Side-chain changes in a minibinder against a Katanobacteria transglutaminase-like protein

A binder at this site has to cover exposed aromatic and aliphatic side chains while accommodating the charges and backbone polar groups around them, which would otherwise be satisfied by water. The target was a transglutaminase-like domain-containing protein from Katanobacteria, and the site spanned a helical surface, neighbouring strands and their loops.

The target sequence, possibly one domain of the protein: MEEFLKAGKQTEITPKITEIANSIEPTDFEFIIKALRWVNKNIKYPAPEGVEKNDIFRTRTADQIINDGFATGCTDFALVFIALARAKGIPTKYVEVIAKDYFADDPDKVRGHVFAECFINDEWWGVDPMNGNLKFNAKYPNYVVYARGVDSWDLGIYDMKSIREKFSQFAVEYNNKKASQTV

The starting minibinder, 66 residues long: MSEVEKLVKQLKKLLKFVPSSDKKSAKSFIKSVEKMPPSVDDEDIKILENFLKQFQNQYLKYKGIQ

The predicted pose of the binder on its target:
């Protein structure tokens, strides 16, 4: 619980993040709605023309993403949402998932997503900040959960190289475990 | 009837399609929507409508249920 109130380096709670979070008055279920609204209104997507998306992949903090005003993908939306939620005292997990078709398709393409999980009214609420929606019962049927943590940097994912390495190793382990269960 | 009340009515009709293992969470969601203040604006309602669509997709996806 307390570990998901603490900011990681990528989700550092700056004075600006505190100010935004305080402008969202509710701390109950309505917080999810208001925070999703803020993120989708203030963080532009797709990124502006001329941005080298692979060069900045997983390299920005929530504060930097807010200041830049754009996202390059799902992680950027999630980092902003998570930082805002934690600033409001809501325990919130960074949830890295891998698309199930990644294991059965082209391993050269990284196919993942990032959800958040907020603890509100004694329940964990799955949230999809990029798509502005909920994942009921924190279930992700088209994905396998890679890890739950504080942020991407906490999981050891800093760039395209590290995500490919981490996901590839995970895929080998997952496929070996699944094959032993089938047999 | 308010837009929130309409959404709650729709959700309650769908509750019977939720697996028993998930009914506690579904009831908690319905109760959370029911407690929303009447002052929610049109933008908040649009987000709640997306949540309703996701609820339907997640619990009715296996048979295209009406």
């Amino acid at each position: 619980m307390e570990e998901f109130l603490k900011a990681g380096k990528q989700t550092e709670i700056t004075p600006k993040i505190t100010e935004i979070a305080n402008s969202i008055e509710p701390t109950d279920f309505e917080f999810i709605i208001k925070a999703l609204r803020w993120v989708n209104k203030n963080i532009k997507y797709p990124a502006p023309e001329g941005v080298e998306k692979n060069d900045i992949f997983r390299t920005r903090t929530a504060d930097q993403i807010i200041n830049d005003g754009f996202a390059t993908g799902c992680t950027d939306f999630a980092l902003v949402f998570i930082a805002l939620a934690r600033a409001k005292g809501i325990p919130t997990k960074y949830v890295e998932v891998i698309a199930k078709d990644y294991f059965a398709d082209d391993p050269d393409k990284v196919r993942g997503h990032v959800f958040a999980e907020c603890f509100i009214n004694d329940e964990w609420w799955g949230v999809d900040p990029m798509n502005g929606n909920l994942k009921f019962n924190a279930k992700y049927p088209n994905y396998v959960v890679y890890a739950r943590g504080v942020d991407s940097w906490d999981l050891g994912i800093y760039d395209m190289k590290s995500i490919r390495e981490k996901f590839s190793q995970f895929a080998v382990e997952y496929n070996n475990k699944k094959a032993s269960q089938t047999v | 009837m308010s837009e929130v009340e309409k959404l709650v009515k729709q959700l309650k009709k769908l509750l019977k399609f939720v697996p028993s293992s998930d009914k506690k969470s579904a009831k908690s969601f319905i109760k959370s929507v029911e407690k929303m203040p009447p002052s929610v604006d049109d933008e908040d309602i649009k987000i709640l409508e997306n949540f309703l669509k996701q609820f339907q997709n997640q619990y009715l996806k296996y048979k295209g249920i009406q």

All structures and binding effects described here were computed, and none was measured. The binder faced the target with its second and third helices and the loop between them. Each trial was made on the best design so far, called the parent sequence, and compared with it.

The first trial, Phe51Leu in the binder's third helix, ranked far lower than the parent sequence. The phenylalanine had rested against target Phe29, Ile33, Leu36, Asn133 and Leu134, bridging helix and strand. Leucine reached only target Leu134 and Phe136. It was still hydrophobic, but apparently too small to span that surface.

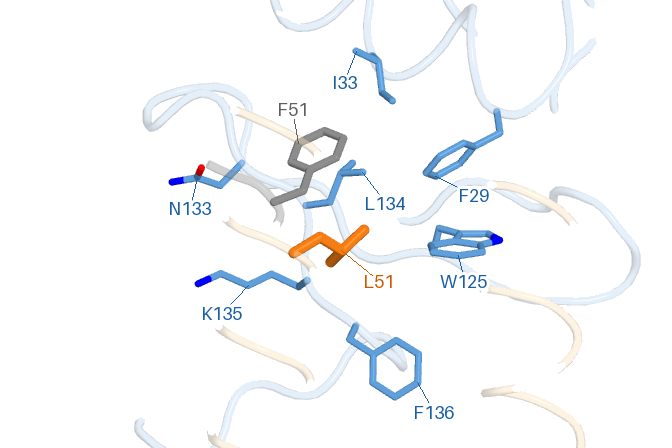
Phe51Leu near target Phe29, Ile33, Leu134 and Phe136, with the old side chain gray, the new one orange and target residues blue. Only one of the repeated predictions is pictured each time, with dashes for its possible hydrogen bonds; some don't hold up in repeat predictions, and the text doesn't count them.

Met36Ala/Asp44Glu/Phe51Leu was far inferior by the score. Leucine again lost the ring's contacts with the target helix, and alanine in the binder's loop gave up the methionine's packing against target Glu30 and Ile33. Binder Glu44 kept the salt bridge to target Lys34 but not the one to Arg37. Since Phe51Leu had been so costly alone, the result said little about the other two changes.

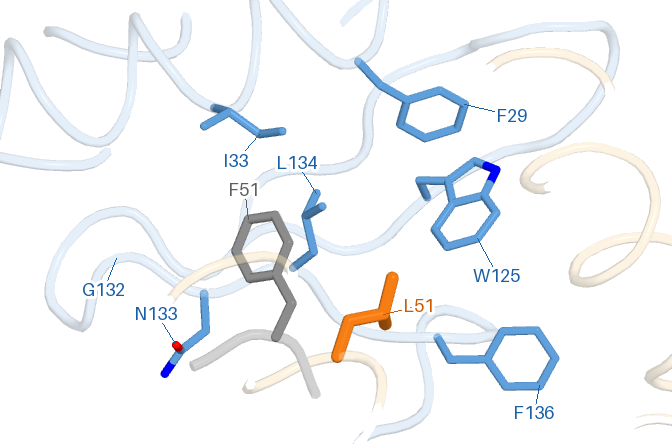
The Phe51Leu change of this combination, with target Phe29, Ile33, Leu134 and Phe136.

Phe55Arg, one turn further along the third helix, was predicted to be severely damaging. The original ring had lain against target Phe136, but the variant could not be placed reliably on the target, so there were no new contacts to inspect. A charged guanidinium group plausibly made a poor cover for this aromatic patch.

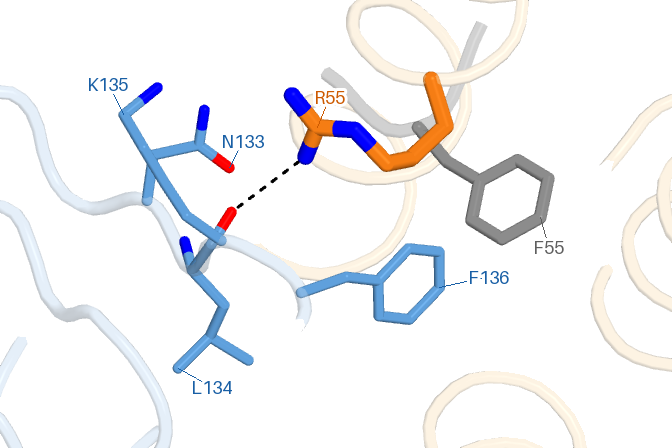
Phe55Arg beside target Leu134, Lys135 and Phe136.

With Asp22Gln, in the second helix, the design was much less likely to bind, by the model. The aspartate had formed a hydrogen bond to target Asn137 and a salt bridge to Lys139. This variant also lacked a dependable binding geometry. Glutamine is longer and neutral, so either the lost charge or the altered reach may have mattered.

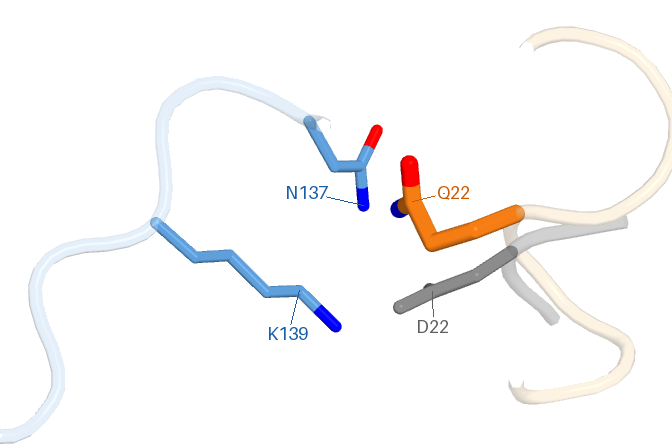
Asp22Gln laid onto the parent's pose, with target Asn137 and Lys139.

Pro37Lys/Asp44Glu/Gln54Asn ranked far lower. The binder's loop proline had leaned on target Glu30, whereas lysine found no lasting partner. Binder Glu44 again paired with target Lys34 but lost the salt bridge to Arg37. Shortening binder Gln54 withdrew its packing against target Asn133 and Phe136, and nearby binder Gln58 lost its hydrogen bond to the Phe136 backbone. The cost could not be assigned to any one change.

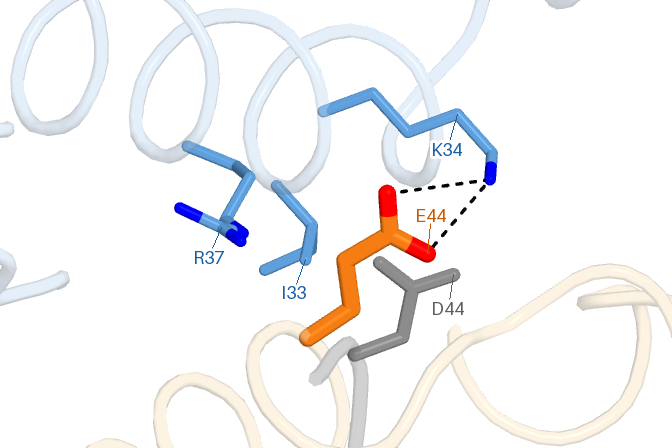
Asp44Glu with target Ile33, Lys34 and Arg37.

Pro37Ala alone was inferior by the score. Like lysine, alanine failed to keep the contact with target Glu30. New polar contacts appeared, including a salt bridge from binder Lys35 to target Asp28, but evidently did not compensate. Proline may have helped through both its packing and its restraint of the loop backbone.

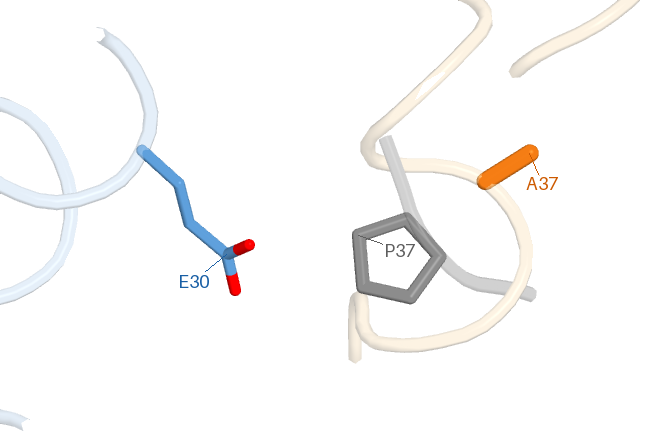
Pro37Ala next to target Glu30.

Phe51Thr was predicted to be very damaging. Threonine touched target Leu134 and hydrogen-bonded to its backbone, but no longer reached target Phe29, Ile33, Leu36 or Asn133. Together with the leucine result, this suggested that the position needed a broad nonpolar surface, for which a hydrogen bond was no substitute.

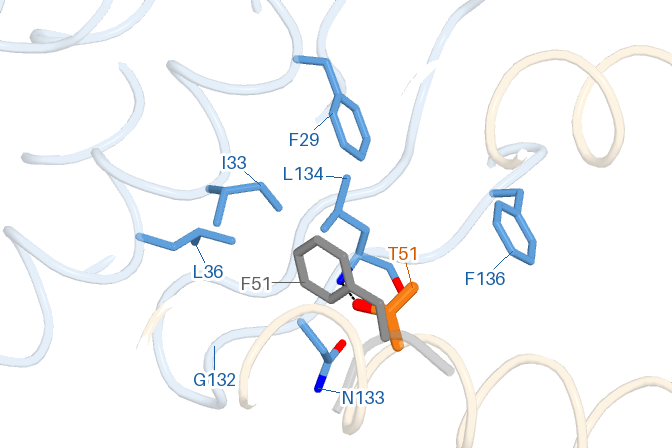
Phe51Thr among target Phe29, Ile33, Leu36 and Leu134.

Asp41Pro/Asp44Glu/Asn50Lys ranked higher and became the parent sequence. In the loop, proline gave up the aspartate's salt bridge to target Arg37. Binder Glu44, in the third helix, this time kept salt bridges to both target Lys34 and Arg37 and added packing against Arg37, though it remained near the like charge of target Glu30. Binder Asn50 had only grazed target Asn133, while the longer lysine donated a hydrogen bond to the backbone of target Asn131. That bond, a stiffer loop or a better seated glutamate could each have contributed, but none was tested alone.

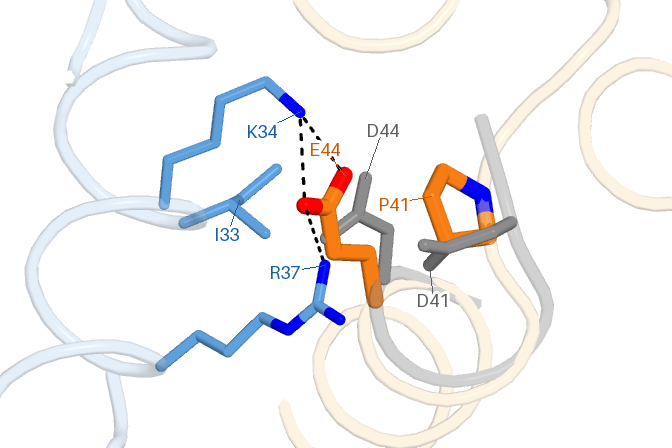
Asp44Glu and Asp41Pro with target Ile33, Lys34 and Arg37.

On this new parent, Glu43Leu in the third helix was far inferior by the score. Leucine still lay against target Arg37 but could not form the glutamate's salt bridge, and further along the helix binder Gln54 and Gln58 lost contacts with target Phe136. With binder Asp41 already gone, an acid here may have been especially useful for balancing the arginine.

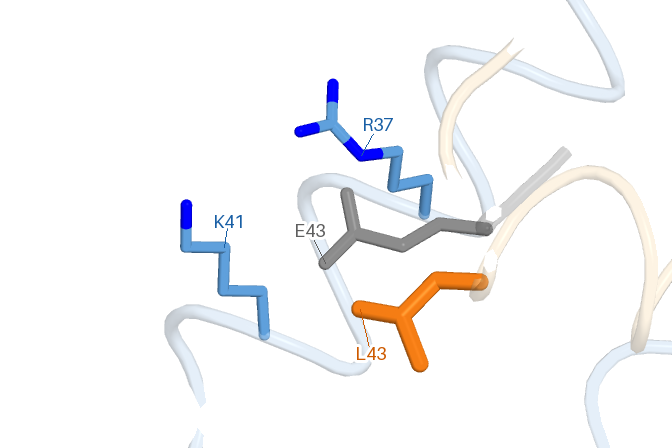
Glu43Leu beside target Arg37 and Lys41.

Phe55Met made binding much less likely, by the model. Methionine kept the contact with target Phe136, so the local contacts did not explain the size of the drop. Elsewhere, binder Phe29 lost target Leu134 and binder Phe51 lost target Phe29. One reading, consistent with the arginine result, was that the rigid ring helped organize the whole aromatic cluster.

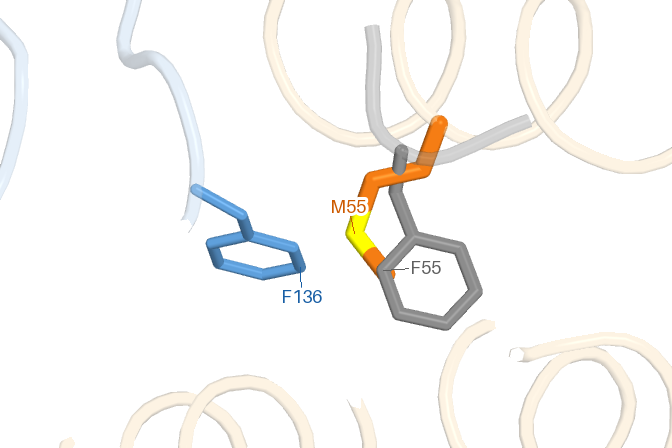
Phe55Met with target Phe136.

Phe29Tyr/Glu43Asp/Lys50Val ranked lower. In the binder's second helix, tyrosine made hydrogen bonds to target Asn137 and the Trp124 backbone, but lost the phenylalanine's contacts with target Phe29 and Leu134. Binder Asp43 preserved the salt bridge to target Arg37, while Val50 exchanged the bond to target Asn131 for packing against Asn133. The hydroxyl may have drawn the ring out of the hydrophobic centre, although its effect was not isolated.

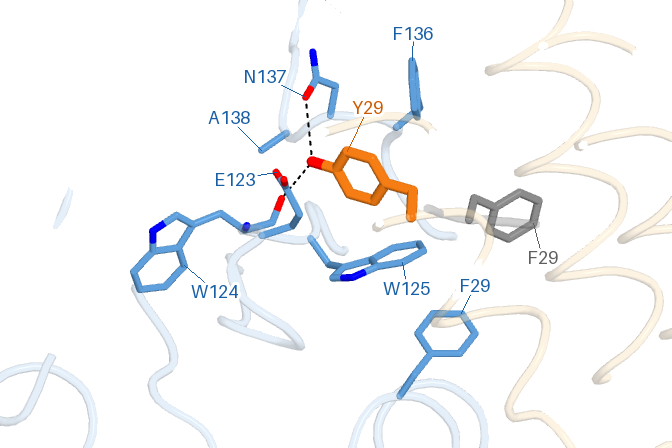
Binder Phe29Tyr with target Phe29, Trp124, Trp125, Phe136 and Asn137.

Ser25Gln, also in the second helix, was predicted to be advantageous and was carried forward into the parent sequence. Serine had scarcely reached target Glu123 and Asn137. Glutamine packed against both and against target Trp125, and it hydrogen-bonded to Glu123 and to the backbones of target Trp124 and Asn137. Its amide can both donate and accept hydrogen bonds, and the extra length probably let it tie the target's strand and loop together. Binder Asp22 and Lys24 also gained contacts, although Pro37 lost its own with target Glu30.

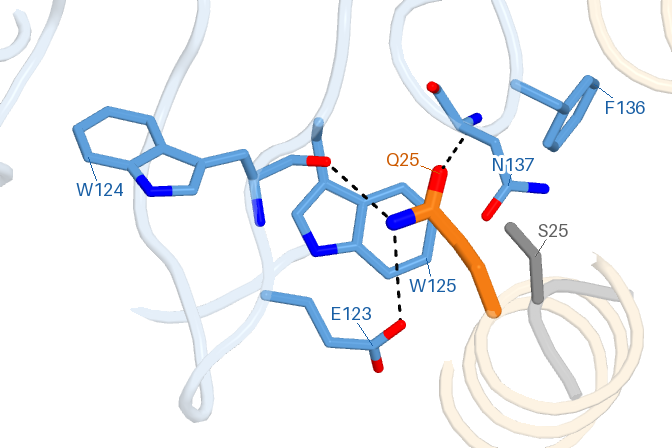
Ser25Gln with target Glu123, Trp124, Trp125 and Asn137.

Ser28Ile/Gln54Ile/Gln58Glu ranked far lower than that parent. In the second helix, isoleucine kept the serine's contact with target Trp125 but not its hydrogen bond to Glu123. Binder Ile54 lay against target Leu134 and Phe136 instead of Asn133 and Phe136. Binder Gln58 had packed against Phe136 and bonded to its backbone, whereas glutamate held no stable contact. Removing hydrogen-bond donors was a plausible cause, but the changes could not be separated.

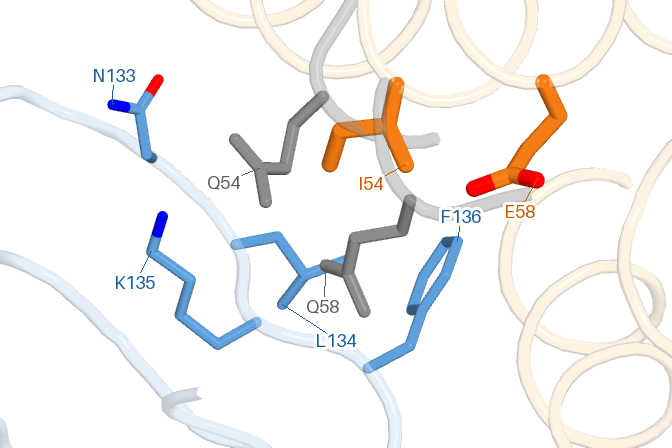
Gln54Ile and Gln58Glu with target Asn133, Leu134 and Phe136.

Ser28Phe/Gln54Val/Gln58Leu was inferior by the score. The new ring found target Phe29, Ile120, Asn121 and Trp125, and both valine and leucine touched target Phe136. However, the hydrogen bonds from binder Ser28 to target Glu123 and from binder Gln58 to the target backbone were gone. The added hydrophobic contact apparently did not repay those losses.

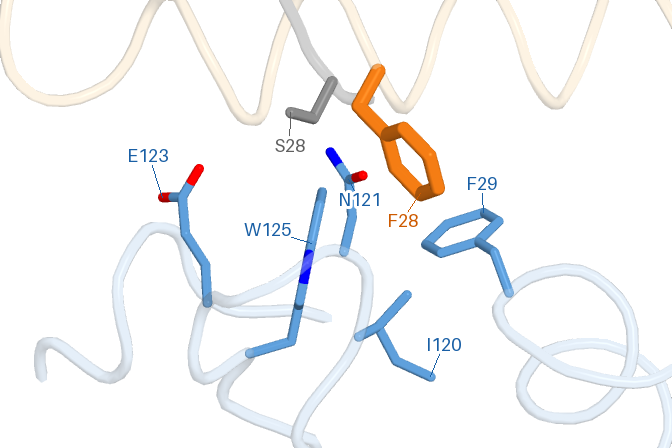
Ser28Phe among target Phe29, Ile120, Asn121, Glu123 and Trp125.

Glu44Asn/Ile47Thr/Phe55Arg was predicted to be severely damaging. No trustworthy arrangement of the complex emerged. The changes removed the charge that had paired with target Lys34 and Arg37, shrank the side chain covering target Ile33, Leu36 and Arg37, and took a ring away from target Phe136. Phe55Arg alone had had a similar effect on the starting design and may have sufficed here.

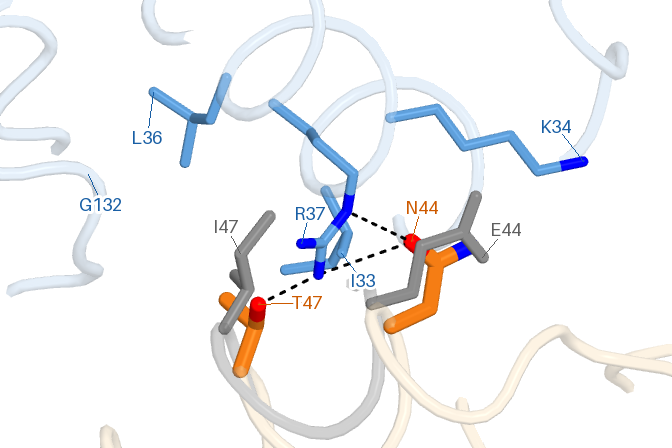
Glu44Asn and Ile47Thr with target Ile33, Lys34, Leu36 and Arg37.

The best design overall carried Ser25Gln/Asp41Pro/Asp44Glu/Asn50Lys. It ranked higher than the starting design, and its interface was predicted with confidence.

Its sequence: MSEVEKLVKQLKKLLKFVPSSDKKQAKSFIKSVEKMPPSVPDEEIKILEKFLKQFQNQYLKYKGIQ

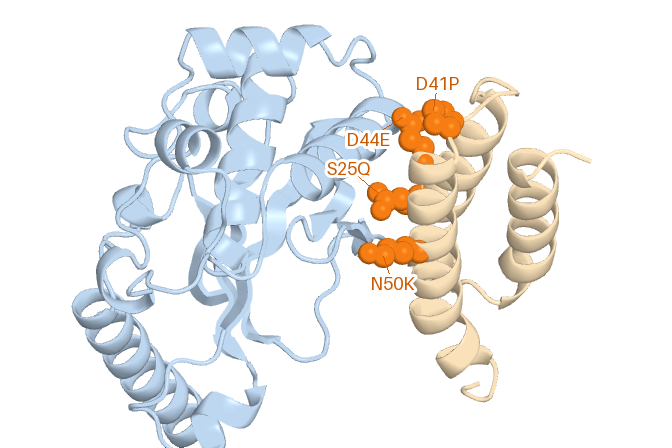
The whole final complex, with the target pale blue, the binder pale orange and the side chains that differ from the start as orange spheres.

For this target, the predictions favored an aromatic centre of binder Phe29, Phe51 and Phe55, laid over target Phe29, Ile33, Leu36, Trp125, Leu134 and Phe136 and flanked by binder Ile47 and Leu48. The evidence was most direct at binder positions 51 and 55. Around that centre they favored acids facing the target's bases, with binder Asp22 at target Lys139, Glu43 at target Arg37, and Glu44 at target Lys34 and Arg37. They also favored polar side chains long enough to reach the target backbone, most clearly binder Gln25, with Lys50 and Gln58 supported only by combined changes. In the binder's loop, proline was preferred at 37 and accepted, in combination, at 41. The changes to avoid, by the model, were replacing the central rings with smaller, flexible or charged side chains, neutralizing the acids at 22 and 43, and trading the rim's hydrogen bonds for hydrophobic bulk.